The target is tRNA (Cmo5U34)-methyltransferase from Bacillota.

Target sequence: MRDNKTSQAAADYDVNVDKTIPRYHLFHDEILDLVKAAVPRPSAWLDTGCGTGTLIVKAMAEFGSTRFVAADPAPAMLQLAAEKLANSKVSFVLAGSEDLDYTDNFDVITAVMVHHYLDAAGRRQATGNCYRMLKPGGIYITFETIQPDTAAGTQIGLARWRRTQVLNGKSPEAADRHISRYGTELQPVTLAAHRQLLTAAGFSPVEVFWVSGMQAGFYGIK

Starting nanobody, numbered sequentially along the chain: QVQLVESGGGVVQPGRSLRLSCAASGFTSGILLMGWYRQAPGKQRELVASIFTQNGSPNYADSVKGRFTISRDNSKNTMYLQMNSLKPEDTAVYYCATIANREGISSRYWGQGTQVTVSS

Computed backbone of the complex, before any changes:
Amino acid sequence: MRDNKTSQAAADYDVNVDKTIPRYHLFHDEILDLVKAAVPRPSAWLDTGCGTGTLIVKAMAEFGSTRFVAADPAPAMLQLAAEKLANSKVSFVLAGSEDLDYTDNFDVITAVMVHHYLDAAGRRQATGNCYRMLKPGGIYITFETIQPDTAAGTQIGLARWRRTQVLNGKSPEAADRHISRYGTELQPVTLAAHRQLLTAAGFSPVEVFWVSGMQAGFYGIK
Amino acid sequence: QVQLVESGGGVVQPGRSLRLSCAASGFTSGILLMGWYRQAPGKQRELVASIFTQNGSPNYADSVKGRFTISRDNSKNTMYLQMNSLKPEDTAVYYCATIANREGISSRYWGQGTQVTVSS
Repeated sequence: MRDNKTSQAAADYDVNVDKTIPRYHLFHDEILDLVKAAVPRPSAWLDTGCGTGTLIVKAMAEFGSTRFVAADPAPAMLQLAAEKLANSKVSFVLAGSEDLDYTDNFDVITAVMVHHYLDAAGRRQATGNCYRMLKPGGIYITFETIQPDTAAGTQIGLARWRRTQVLNGKSPEAADRHISRYGTELQPVTLAAHRQLLTAAGFSPVEVFWVSGMQAGFYGIK
Repeated sequence: QVQLVESGGGVVQPGRSLRLSCAASGFTSGILLMGWYRQAPGKQRELVASIFTQNGSPNYADSVKGRFTISRDNSKNTMYLQMNSLKPEDTAVYYCATIANREGISSRYWGQGTQVTVSS
């Protein structure tokens, strides 16, 4: 069992993620747009599960006075993020969301394609930690792979996702290996369960602001 | 003042070993990771190996896996690179480097470099 989840070589991650996750770069653009509308001048921003740091690069270009914290439990990913963002207003932390212990510290917390690896208890802990780490009025924004409402919906959704990966240049075998992680290494839940999780953690309002295939974006305000 | 001082470079024949050392001083706290980089003539500087200070997790370039070992002695604030089974393509200037978090800013620091030459 891999705990360093994207078992891809770190140098290949940025190229391969675009083939795997339809419209992945648009998730970042949507996050930036949302932050401009909801918390237009954030002083502190945590990106938990930061990977190679792509969201922070984009956010730093648009939020010049913001201090960033980039957290990831995977050493290889955090190494590349630190290379990419050297000499920037970013602190790096080798940790997962469930192990971070900030309180009332951030105006924005982002978790992009991160928490869907956690089981139910881990997901509650990570989400509760994100609530605790936000300042009052702060925003939590997450993108995750989701579970459709029906078994047939799941079958069709996975077939569409596989097809898109092949059209984007993955071999059929690589697409099949990736799809086989759904419901095993990935622990997706329904849109309704996501809303309930965020509401139970204390967020209000809670919104779904993006749905694309098997992925969705959510936000909650503290 | 931050200093990184490398030692242990030299000229060796293929198949032999060298051990590089990097002594770090002037860091009060906040070192995230320490590493070795190398730059061969006409090539870009590349990561060879790194080690996270928090838990000792190493990372290696594919070209050196199984031959090189990075380690750290916390009591002396010193990092080592054990280079076994050296090949001519390992010839380069080797640089010690750190990344340190400080007051919301990550900073990269470099040593002056030490030459390693592998030739028959």

Every structure and binding outcome here comes from prediction, not measurement.

The first step is Asn101Leu in the binder's CDR3, where asparagine rests against target Ser91 and hydrogen-bonds to the backbone of Phe92. Carrying this change, the binder is predicted to interact far more weakly than the starting design, which remains the baseline. No reliable bound arrangement emerges. Leucine's side chain cannot form hydrogen bonds, so an anchor to the target strand is probably lost.

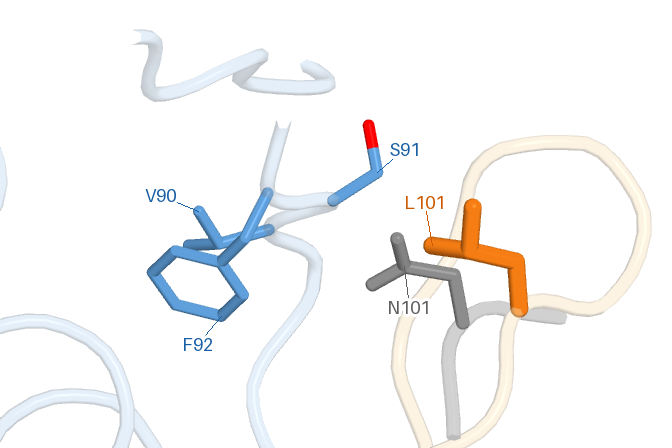
Asn101Leu beside target Val90, Ser91 and Phe92, with the old side chain gray, the new one orange and the target residues blue. The close-ups each come from a single predicted structure, whose polar contacts are dashed; the text counts only contacts that most of the models share.

Ser57Gly removes a CDR2 side chain that lies against target Pro75. The predicted consequence is greatly weakened binding, with no convincing placement of the binder. Glycine may both forfeit the contact and loosen the loop.

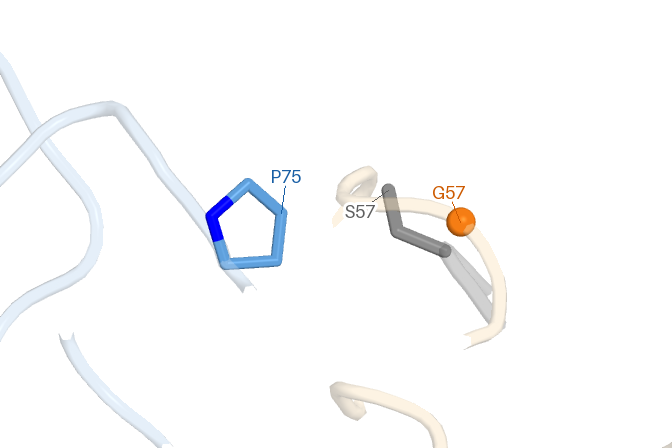
Ser57Gly beside target Pro75.

Phe52Val replaces a CDR2 ring nestled among target Pro75, Leu78 and Leu94. Applied to this binder, the change is predicted to be detrimental. The new contacts are uncertain, but valine is probably too short to span this hydrophobic patch.

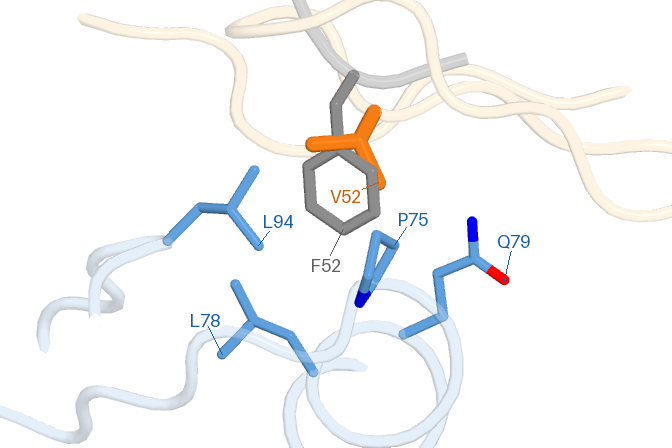
Phe52Val with target Pro75, Leu78, Gln79 and Leu94.

Phe52Tyr adds a hydroxyl to the same ring. If this change is made, binding is expected to fall sharply. The complex cannot be modelled with confidence. A hydroxyl may be hard to accommodate among nonpolar groups, suggesting that the site needs both phenylalanine's size and its hydrophobic tip.

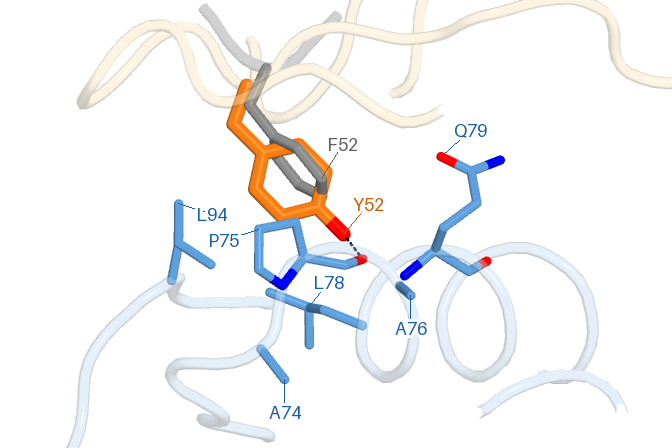
Phe52Tyr with target residues including Pro75, Leu78, Gln79 and Leu94.

Leu33Tyr enlarges a CDR1 residue that touches target Gln79. For predicted complex formation it makes essentially no difference, and the baseline keeps leucine. Tyrosine retains the contact and adds a hydrogen bond to target Glu83, which perhaps only repays the cost of displacing water.

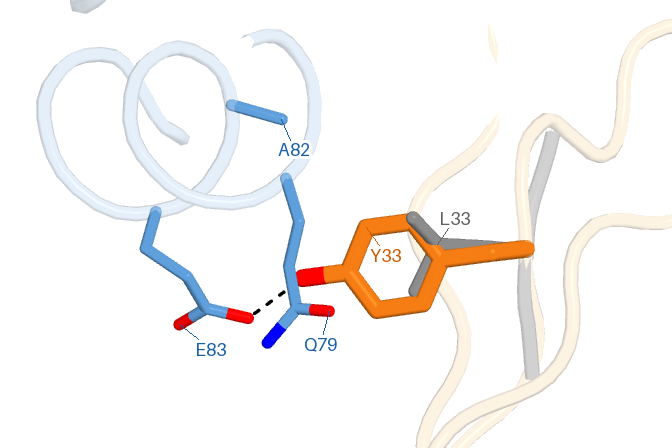
Leu33Tyr with target Gln79, Ala82 and Glu83.

Ile105Val shortens a CDR3 side chain lying against target Lys89. In this variant, predicted recognition of the target is intact, and the baseline stands. Valine only grazes the target from Asn87 to Ser91, so isoleucine's packing seems to contribute little.

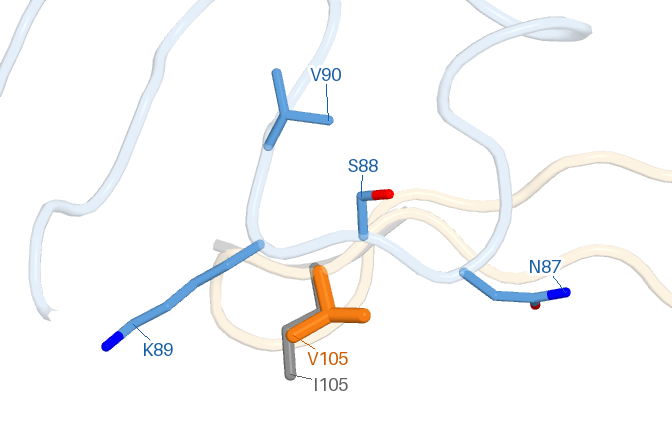
Ile105Val with target Asn87, Ser88, Lys89 and Val90.

Asn101Val returns to the binder asparagine that meets target Ser91 and the Phe92 backbone. With valine here, the modelled interaction is far weaker than the baseline's, and its geometry is unresolved. Nonpolar residues of different shapes fare alike, which points to the amide's hydrogen bond as the missing element.

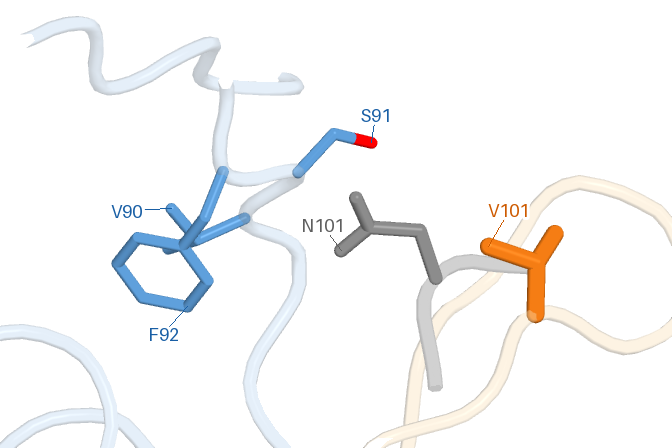
Asn101Val laid onto the earlier design's pose, with target Val90, Ser91 and Phe92.

Leu33Asp puts a carboxylate where the binder's leucine meets target Gln79. The computed result is much weaker binding, without a dependable structure. Since tyrosine is tolerated, the cause may be lost bulk, repulsion from nearby target Glu83, or both.

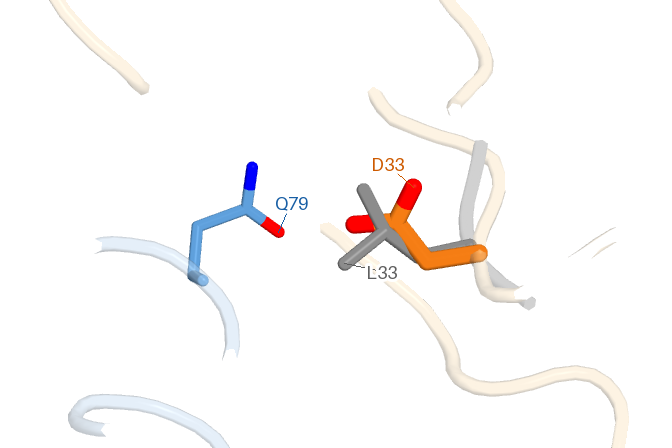
Leu33Asp beside target Gln79.

Asn55Val alters a CDR2 residue that only brushes target Leu94. The change is predicted to harm binding, and leaves the binder's placement uncertain. So faint a contact does not explain the loss; possibly the loop needs a backbone shape that β-branched valine resists.

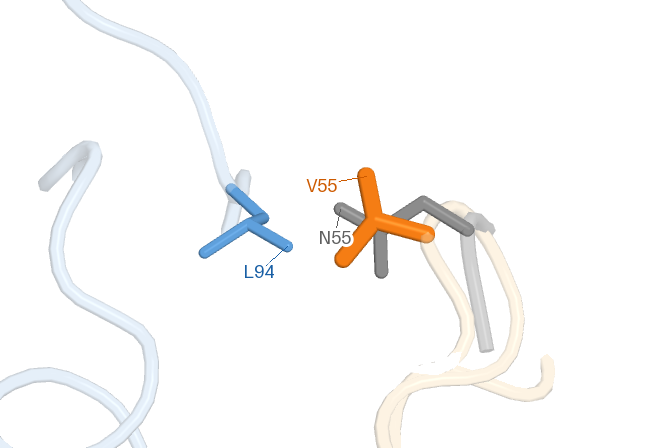
Asn55Val beside target Leu94.

Leu32Phe introduces a ring in CDR1, where leucine touches target Phe92. With this change, predicted binding rises greatly, and the variant becomes the baseline. The ring reaches target Leu78 and Val93 as well as Phe92. Binder Gln54 gains packing against target Leu94, and binder Ile99 against Phe92, while binder Leu33 eases away from target Gln79. The larger side chain probably fills the hydrophobic space between helix and strand more completely.

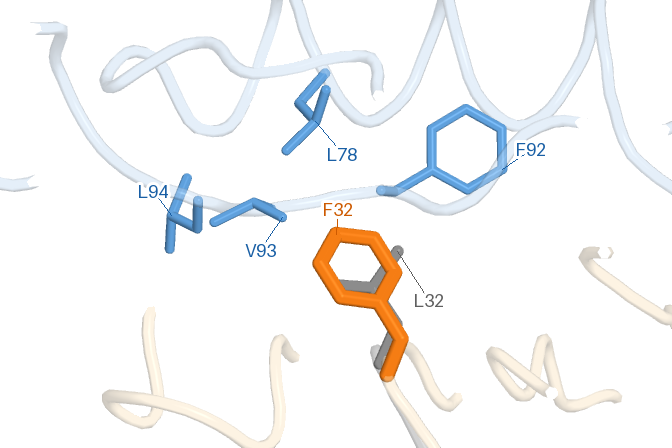
Leu32Phe with target Leu78, Phe92, Val93 and Leu94.

On this baseline, Leu33Thr replaces a leucine that now only skims target Gln79 and Ala82. The effect on predicted complex formation is a large loss. Threonine scarcely reaches Gln79, binder Ile99 loses its packing with target Phe92, and binder Ser106 loses a hydrogen bond to the target's Val90 backbone. Position 33 may need bulk to support neighbouring loops, which neither threonine nor aspartate supplies.

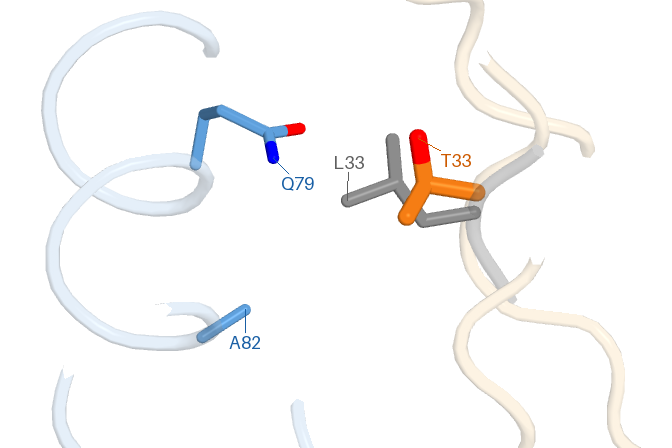
Leu33Thr with target Gln79 and Ala82.

Ser106Ala removes a CDR3 hydroxyl that hydrogen-bonds to the backbone of target Asn87 and Val90. The serine also touches target Phe92 and pairs, backbone to backbone, with Asn87, Ser88 and Val90. Recognition is predicted to be about the same in the variant, and the baseline keeps serine. Alanine preserves the pairing and sits against Val90 and Phe92; binder Ile105 gains contact with target Asn87, while binder Ile99 loses contact with Phe92. The main chain evidently matters more here than the hydroxyl.

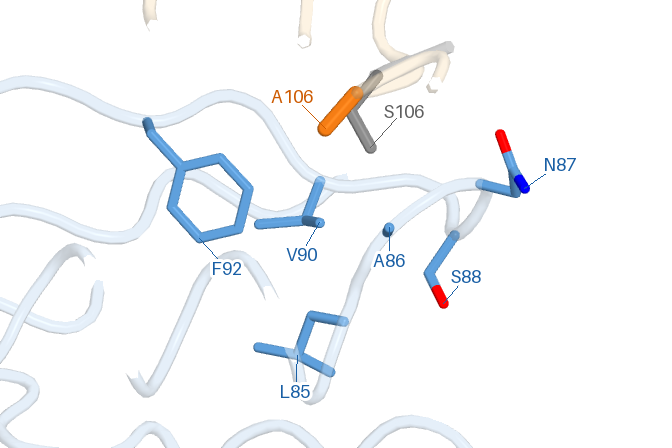
Ser106Ala with target Leu85, Ala86, Asn87, Ser88, Val90 and Phe92.

Pro58Thr changes a CDR2 residue with no lasting target contact. Carrying threonine, the binder forms a stronger predicted interaction, and the change joins Leu32Phe in the baseline. Threonine itself hardly meets target Pro75, but neighbouring binder Asn59 gains a hydrogen bond to the Pro75 backbone, while binder Phe52 gives up contact with target Gln79. Removing proline's constraint may let the segment settle more favorably.

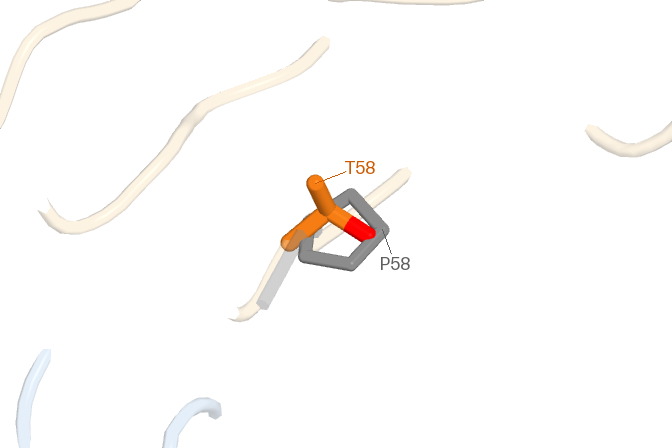
Pro58Thr, with no target residue close enough to be drawn.

Ile105Tyr places an aromatic ring where the binder's isoleucine meets target Lys89. The predicted consequence is strengthened binding, and the change is kept. Tyrosine also lies against Lys89. Binder Ile99 gains contact with target Ala86, while the binder's Ser106 hydroxyl loses hydrogen bonds to the backbone of target Leu85 and Asn87. A ring may suit lysine's long, positively charged side chain better than isoleucine or valine does.

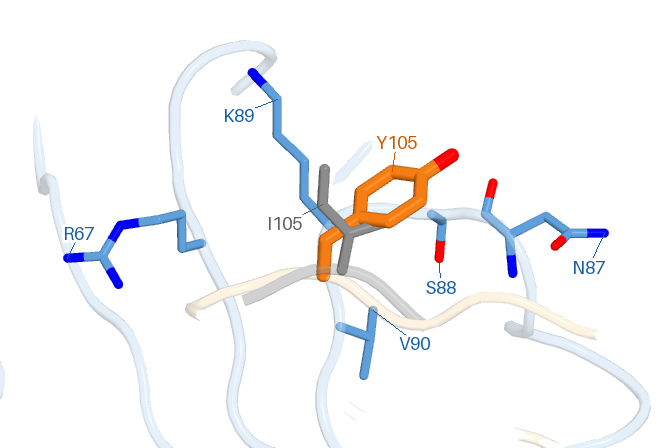
Ile105Tyr with target Arg67, Asn87, Ser88, Lys89 and Val90.

The best design overall is Leu32Phe+Pro58Thr+Ile105Tyr, predicted to bind far better than the start.

Its sequence: QVQLVESGGGVVQPGRSLRLSCAASGFTSGIFLMGWYRQAPGKQRELVASIFTQNGSTNYADSVKGRFTISRDNSKNTMYLQMNSLKPEDTAVYYCATIANREGYSSRYWGQGTQVTVSS

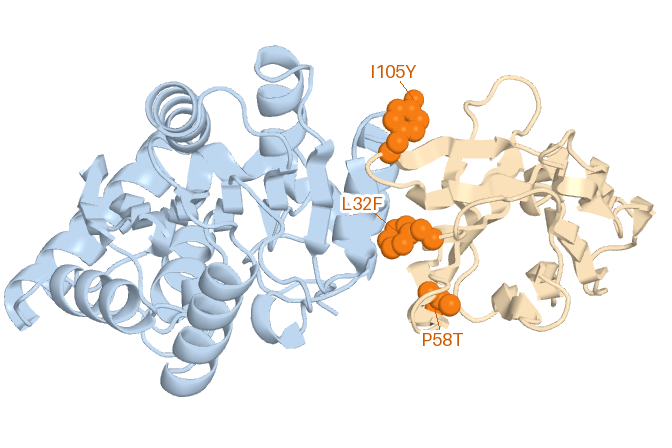
The whole final complex, with the target pale blue, the binder pale orange and the side chains that differ from the start as orange spheres.

Against this target, the predictions favor phenylalanine at binder positions 32 and 52, covering the hydrophobic surface of target Pro75, Leu78, Phe92, Val93 and Leu94. They also favor hydrogen bonds to the target backbone, from binder Asn101, from Asn59 with threonine beside it at 58, and from the main chain at 106, where serine or alanine serves. Tyrosine is preferred at 105, facing target Lys89, and a bulky residue such as leucine or tyrosine at 33. In the final model, binder Tyr37, Ser50 and Arg108 supply polar partners for the target helix at Gln79 and Glu83, though no step tests them.

The changes predicted to be worth avoiding are aliphatic replacements for binder Asn101, valine or tyrosine at 52, short polar or acidic residues at 33, glycine at 57 and valine at 55. Positions 33, 55 and 58 deserve care despite their slight contact with the target, probably because they shape the loops that carry the interface.